The target is a DinB-like domain-containing protein from Chloroflexota.

Target sequence: MNAQIQEFWNLNRMYVQLRDELMLALSDQDLSYSPGGDNPSLGELCRELGETQYAYAQSFKTFEVDFSYRTNDDGYLTSVAKLQAWYTQLDAELEAALEAVTDDDVANKQMERGGYQVPVHISLDILREALLIFYGKVSVYAKAMGLPLTQTWQDWIG

Starting binder sequence: MSRERERRRKLERLAVEIRRAAVRYLFENPEPEDAEEVKEEALEGFREKLREIFGEEDEEEREEVYRKFVRKFDGWVEELREVVREIREERER

Modelled complex:
């Protein structure tokens, strides 16, 4: 694995731990919660996160981020087990995609993002930002729901 | 207090590791007997990790936690088998 990508991957394990601890804390019924207004349900947030990660994994093969992917599977809105199984597979696919990126790709290719381009490592930073935004939203949902999160969640996110 | 907080963090992380291992094995081996092998593989190192968390002195508490996780693991495998099958079928289309 390229050295910049390996650094991302090592830190990514720490960040996705919170996602999977969340999955252990949730019940299927919790996925239907929304704070109202235009806000998505918690299940919709979780499904969107998986769709986003899929798009980034594919982008390391094509060097273009295409956000058109949709599962069209409402089971992700009602099953925590299905979300967790899917996330585990998505992590394996992201790892495989990152292993295939060469030093030449990192040095000489740009990631196309629909009207602008960024270096490969910047695109990885943006993927991490999407995960952190998800955690910020979930923190608000969890507090509103009275959902007890793990010790690590409380210490790192609040 | 901080030692108890750290122990809790480690146990919560271990639970995630065990569930991830079960999911990965079911994706690689979708047949029913695969679930028993995943359980055996996951549990092989689990007692050792609990020894690292509790130490040698807390054997009774360690064994109680071990039994709780084994019961939870069995429930996860039953729940995950059909879910993993559905995800594999969707991806093969």
């Amino acid at each position: 694995m390229n050295a910049q990508i390996q650094e991302f991957w090592n830190l990514n394990r720490m960040y996705v731990q919170l996602r999977d601890e969340l999955m252990l804390a949730l019940s299927d019924q919790d996925l239907s919660y929304s704070p109202g207004g235009d806000n998505p349900s918690l299940g919709e947030l979780c499904r969107e996160l998986g769709e986003t990660q899929y798009a980034y994994a594919q982008s390391f093969k094509t060097f273009e981020v295409d956000f058109s992917y949709r599962t069209n599977d409402d089971g992700y809105l009602t099953s925590v087990a299905k979300l967790q199984a899917w996330y585990t597979q998505l992590d394996a696919e992201l790892e495989a995609a990152l292993e295939a990126v060469t030093d030449d790709d990192v040095a000489n290719k740009q990631m196309e993002r629909g009207g602008y381009q960024v270096p490969v490592h910047i695109s990885l930073d943006i993927l991490r930002e999407a995960l952190l935004i998800f955690y910020g939203k979930v923190s608000v949902y969890a507090k509103a729901m009275g959902l007890p999160l793990t010790q690590t969640w409380q210490d790192w996110i609040g | 207090m901080s030692r108890e907080r750290e122990r809790r963090r480690k146990l919560e992380r271990l639970a995630v590791e065990i569930r991830r291992a079960a999911v990965r094995y079911l994706f690689e081996n979708p047949e029913p007997e695969d679930a028993e092998e995943v359980k055996e593989e996951a549990l092989e190192g689990f007692r050792e990790k609990l020894r690292e968390i509790f130490g040698e002195e807390d054997e009774e508490e360690r064994e109680e936690v071990y039994r709780k996780f084994v019961r939870k693991f069995d429930g996860w495998v039953e729940e995950l088998r059909e879910v993993v099958r559905e995800i594999r079928e969707e991806r093969e289309r």

All structures and binding outcomes described here were predicted by computation, not measured.

## Round 1

The takeaway for F27M with E90L was that predicted binding deteriorated sharply. Binder F27, in helix 1, had rested against target Q89, while E90, in helix 3, sat near the like-charged target D73. No reliable pose emerged, so any benefit from removing that repulsion could not be seen. The starting design remained the current lead.

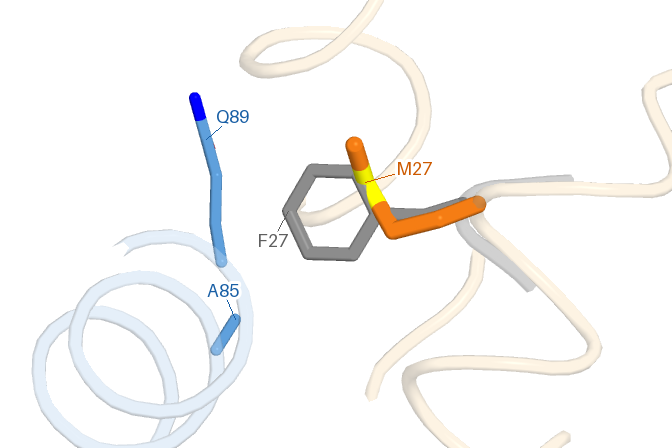
F27M near target A85 and Q89, with the old side chain gray, the new one orange and target residues blue. Dashes in these pictures mark polar contacts in a single prediction; a bond that most other predictions lack is treated as absent in the text.

## Round 2

In the presence of E12N, predicted binding appeared enhanced. Binder E12, in helix 1, had touched target T150 and hydrogen-bonded to the Q151 backbone, but lay close to the acidic E21. Neutral asparagine gave up that bond and packed against both E21 and T150. Relief of charge repulsion plausibly outweighed the lost bond and a few contacts lost elsewhere. This variant became the current lead.

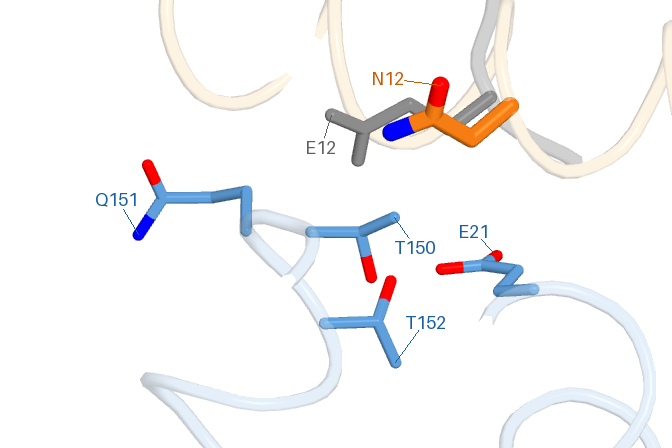
E12N with target E21, T150, Q151 and T152.

## Round 3

V16L and F27L, placed in the current lead, seemed strongly unfavorable to predicted binding. Binder V16 had nestled among target Q17, D20, E21 and L24, and F27 had met Q89. The variant had no dependable pose. Leucine may have crowded the first site or underfilled the second, but the effects could not be separated.

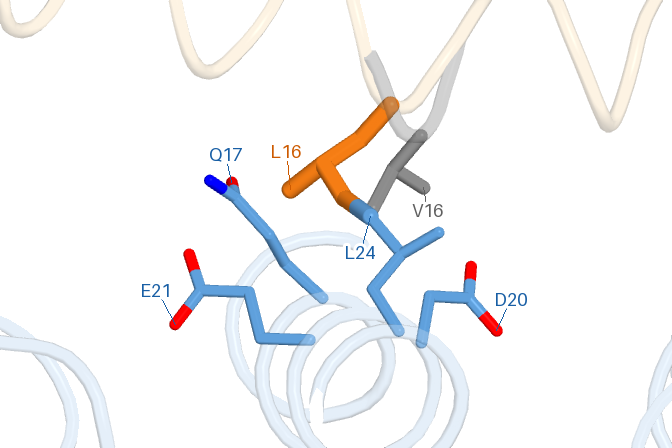
V16L with target Q17, D20, E21 and L24.

## Round 4

With R20E, V23I, F27M and V83A, the binder was predicted to rank below the current lead. Binder position 20 traded a salt bridge to target D20 for a like-charge pairing, a plausible cost, and M27 only grazed Q89. Binder I23 added target Q84 to its contacts with A85 and T88, while A83 kept A81 and K82. No single substitution could be blamed.

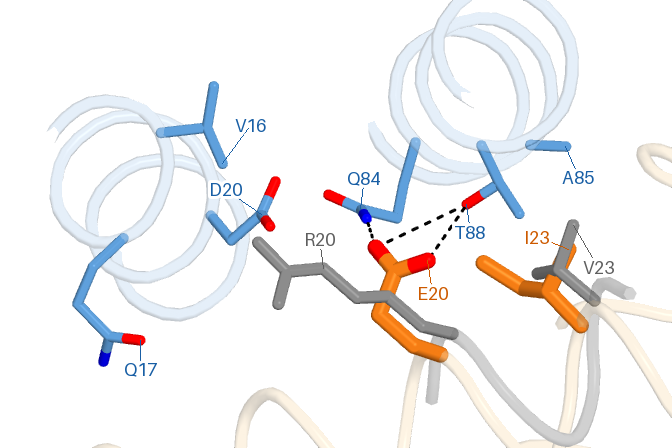
R20E and V23I with target V16, Q17, D20, Q84, A85 and T88.

## Round 5

For V16H with V83I, the takeaway was that modelled binding deteriorated. Binder H16 kept only target L24 from valine's cluster of neighbors, whereas I83 still met A81 and K82. The pose shifted, and binder R5 lost its hold on target Q151 and D155. A poor fit for the larger, polar ring could explain this, though histidine was not tested alone.

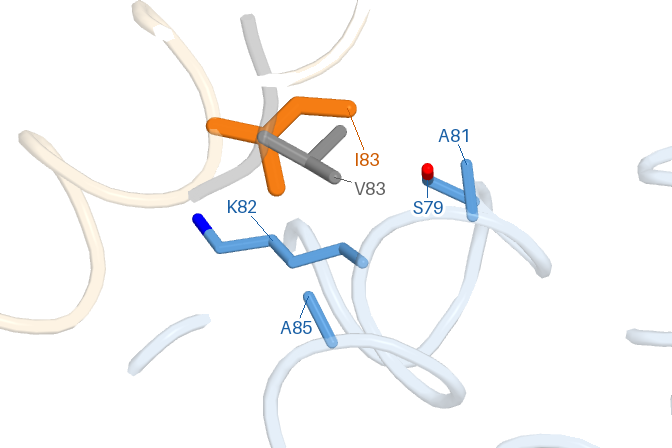
V83I with target S79, A81, K82 and A85.

## Round 6

In the presence of R8K, F27Q, V83L and I87P, predicted binding appeared greatly diminished. Binder R8 had hydrogen-bonded to target Q151, F27 had touched Q89, and V83 and I87 had together covered A81, K82, A85 and W86. No convincing pose remained. Proline lacks the backbone NH that a helix needs, making I87P one suspect.

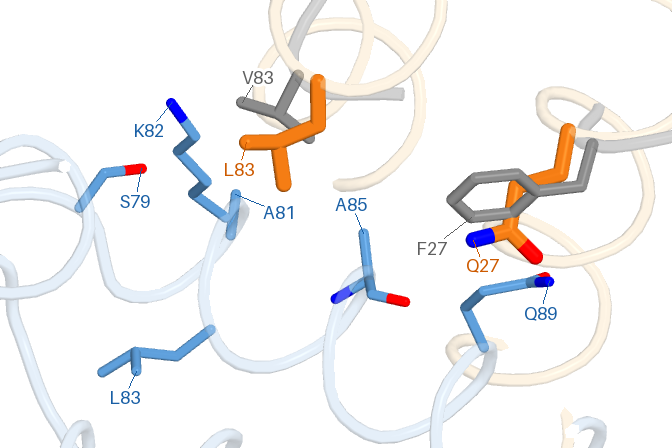
V83L and F27Q, laid onto the earlier design's pose, with target S79, A81, K82, L83, A85 and Q89.

## Round 7

On its own, V16R seemed highly unfavorable to predicted binding. Arginine might look suited to target D20 and E21, yet no trustworthy pose was found. The site that valine filled between those acids, Q17 and L24 was probably too snug for a long, charged side chain.

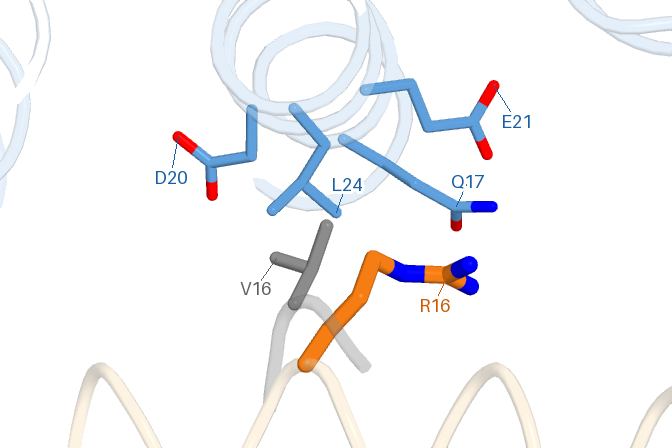
V16R with target Q17, D20, E21 and L24.

## Round 8

With R20L, the binder was expected to rank far below the current lead. Binder R20 had formed a salt bridge with target D20, despite lying near target R19. Leucine cannot pair with an acid, and the variant had no reliable pose. Losing the bridge probably mattered but was not the whole story, since the R20E variant had retained a pose without it.

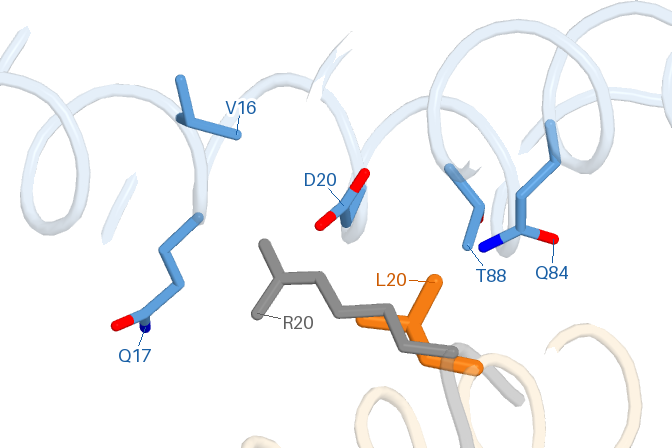
R20L with target V16, Q17, D20, Q84 and T88.

## Round 9

The takeaway for E86H was a steep fall in predicted binding. Binder E86, in helix 3, had made a salt bridge to target K82, and with histidine no credible pose appeared. Histidine is shorter and mostly neutral, which suggested that this lysine needed an acidic partner.

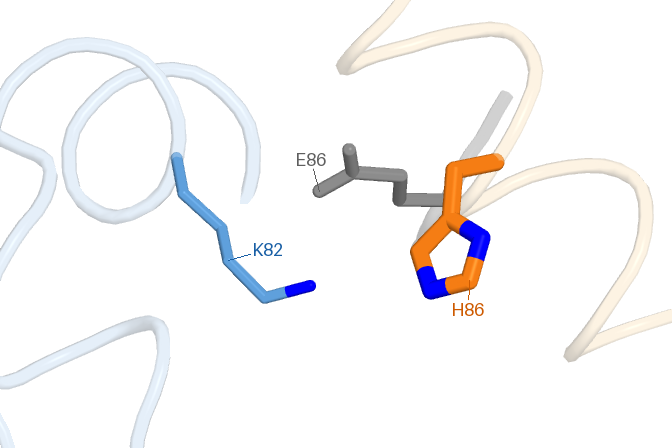
E86H with target K82.

## Round 10

In the presence of N12F, V23L, G55S and K68R, modelled binding appeared much diminished. Binder F12 added target L24 to E21 and T150, and L23 added Q84 to A85 and T88. Binder positions 55 and 68 made no steady target contact before or after. Binder R5 lost its salt bridge to target D155, but the contacts did not explain so large a drop.

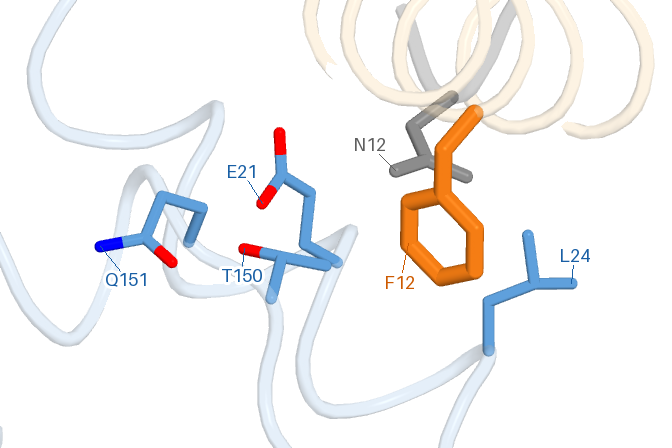
N12F with target E21, L24, T150 and Q151.

## Round 11

Together, N12E, A15S, R20K and R91K seemed very unfavorable to predicted binding. Binder K20 and K91 preserved the salt bridges to target D20 and E93. However, binder E12 lost its packing against target E21 and T150, and S15 lost alanine's faint contact with L24. Restoring the acid probably contributed, consistent with round 2, although the other substitutions may have too.

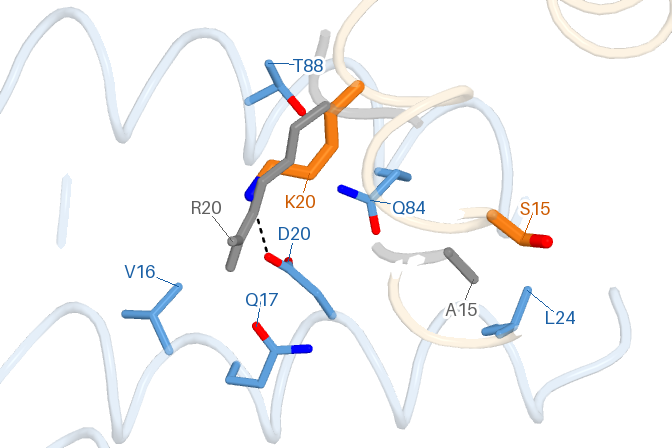
R20K and A15S with target V16, Q17, D20, L24, Q84 and T88.

## Round 12

With E40R and V83A, the binder was predicted to rank above the current lead. Binder position 40, in helix 2, had no steady target contact in either form. The smaller A83 still met target A81 and K82, while binder L80 gained contact with target A81 and binder R19 with target L24. Alanine may have let helix 3 settle better, but it was not tested alone and had also been in round 4's losing set. Both substitutions were carried forward.

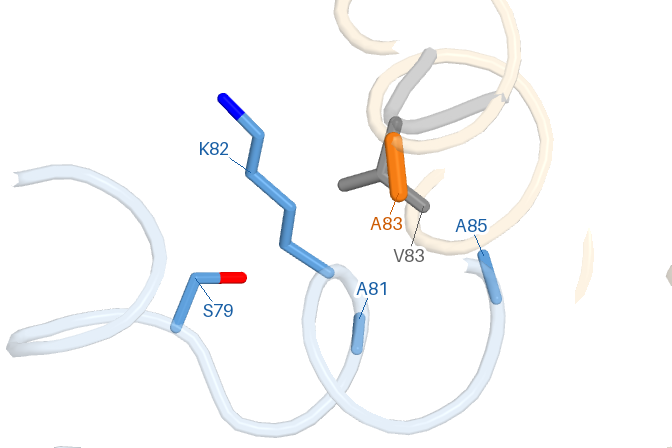
V83A with target S79, A81, K82 and A85.

## Round 13

For V16F, R20K, F27M and A83V, the takeaway was that predicted binding deteriorated badly. These altered the binder residues facing target L24, D20, Q89 and K82, respectively, and left no dependable pose. A bulky ring in valine's snug site was a plausible cause, though not an isolated one.

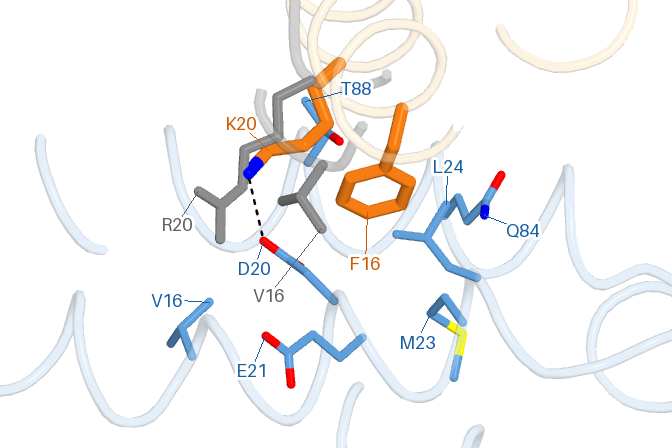
V16F and R20K with target V16, D20, E21, M23, L24, Q84 and T88.

## Round 14

In the presence of V16S, computed binding appeared severely diminished. Serine only brushed target Q17, D20, E21 and L24, where valine had packed, and binder R8 lost its hydrogen bond to target Q151. Alongside the larger replacements, this suggested that the site needed filling with a nonpolar group of about valine's size.

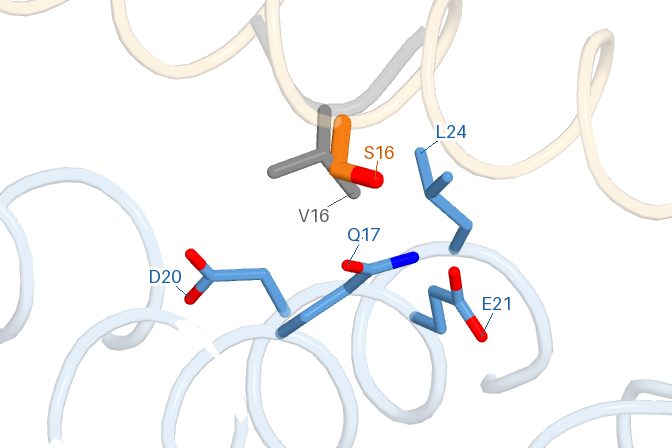
V16S with target Q17, D20, E21 and L24.

## Round 15

The set A21E, V23I, D74S and L80V seemed favorable to predicted binding. Binder I23 reached target Q84 as well as A85 and T88, while V80 only skimmed A81 and A85. Binder positions 21 and 74 had no steady target contact before or after. Nearby, binder W76 gained packing and a hydrogen bond with target Q84, and F27 reached A85. A better fit along this target helix may explain the gain, though no one substitution could take credit. The variant became the current lead.

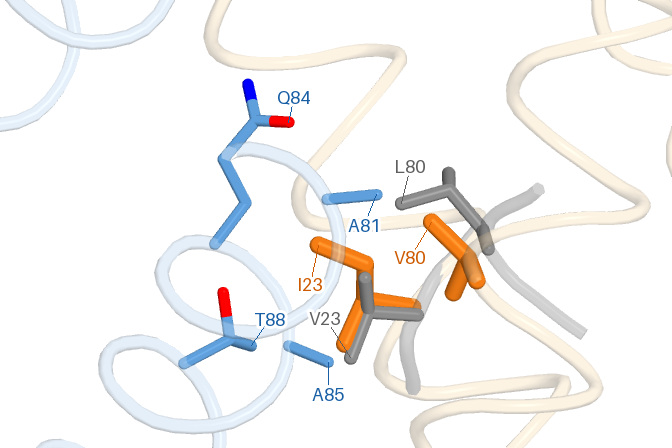
V23I and L80V with target A81, Q84, A85 and T88.

## Round 16

With R9S and R13N, the binder was predicted to rank alongside the current lead, which was retained. Binder S9 lost arginine's packing against target Q151 and its salt bridge to D155. Binder N13 hydrogen-bonded to target Q17, which arginine had only grazed. The effects may have cancelled, or both may have been small.

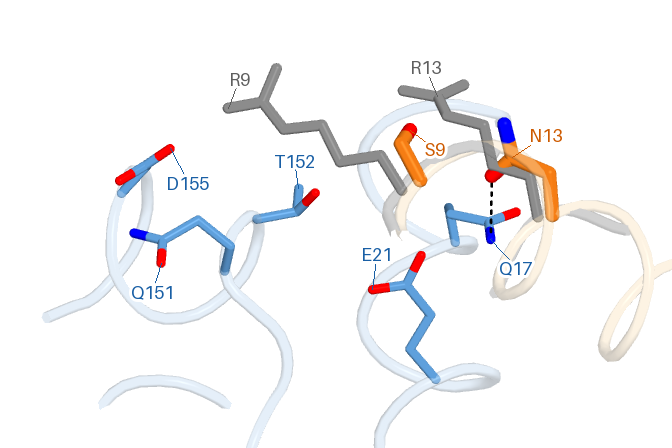
R9S and R13N with target Q17, E21, Q151, T152 and D155.

## Round 17

The takeaway for R8K with E90K was that predicted binding held steady. Binder position 8 remained in marginal contact with target Q151, while K90 turned a repulsion with D73 into a salt bridge. That pairing may have been worth little because water weakens exposed charge interactions. Neither substitution was kept.

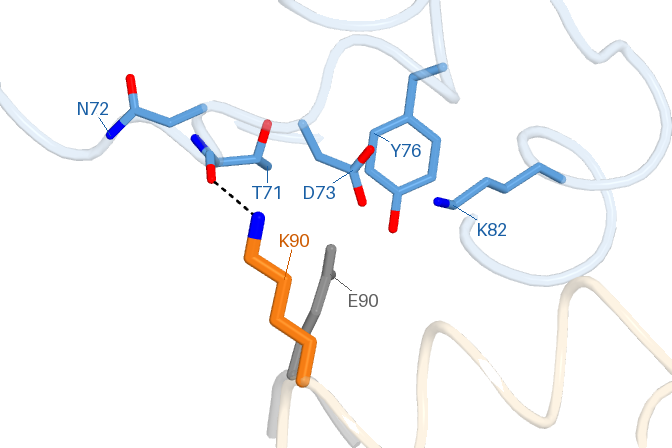
E90K with target T71, N72, D73, Y76 and K82.

## The resulting design

The best design came from round 15 and carried E12N, A21E, V23I, E40R, D74S, L80V and V83A. Its interface was modelled with confidence, and it was predicted to bind far better than the start.

Final sequence: MSRERERRRKLNRLAVEIRREAIRYLFENPEPEDAEEVKREALEGFREKLREIFGEEDEEEREEVYRKFVRKFSGWVEEVREAVREIREERER

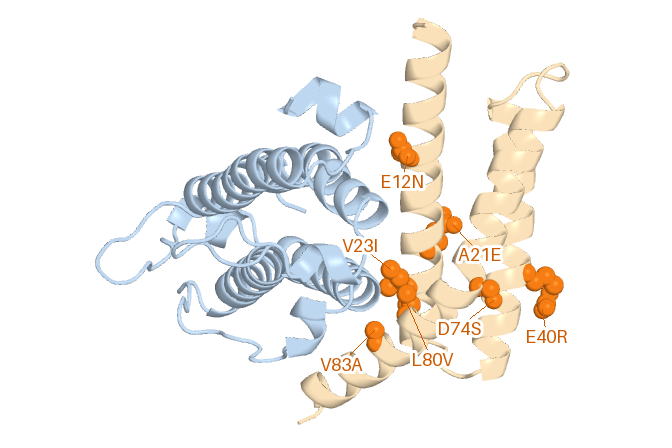
The final complex, with the target pale blue, the binder pale orange and side chains that differ from the start as orange spheres.

The predictions favored an interface carried by binder helices 1 and 3. The clearest preferences were compact valine at binder position 16, against target Q17, D20, E21 and L24; neutral asparagine at 12, beside target E21; arginine at 20, for target D20; and glutamate at 86, for target K82.

Less directly, they favored hydrophobic binder residues along the target helix spanning A81 to Q89: I23, F27, W76, a small A83 and I87. Every variant replacing F27 fared worse, though always with other substitutions present. Binder R5 and R9 paired with target D155, and R91 with E93, but the charges at binder positions 9 and 90 appeared negotiable.

The predictions argued against bulky or polar side chains at binder position 16, an acid at 12, and giving up the salt bridges at 20 and 86.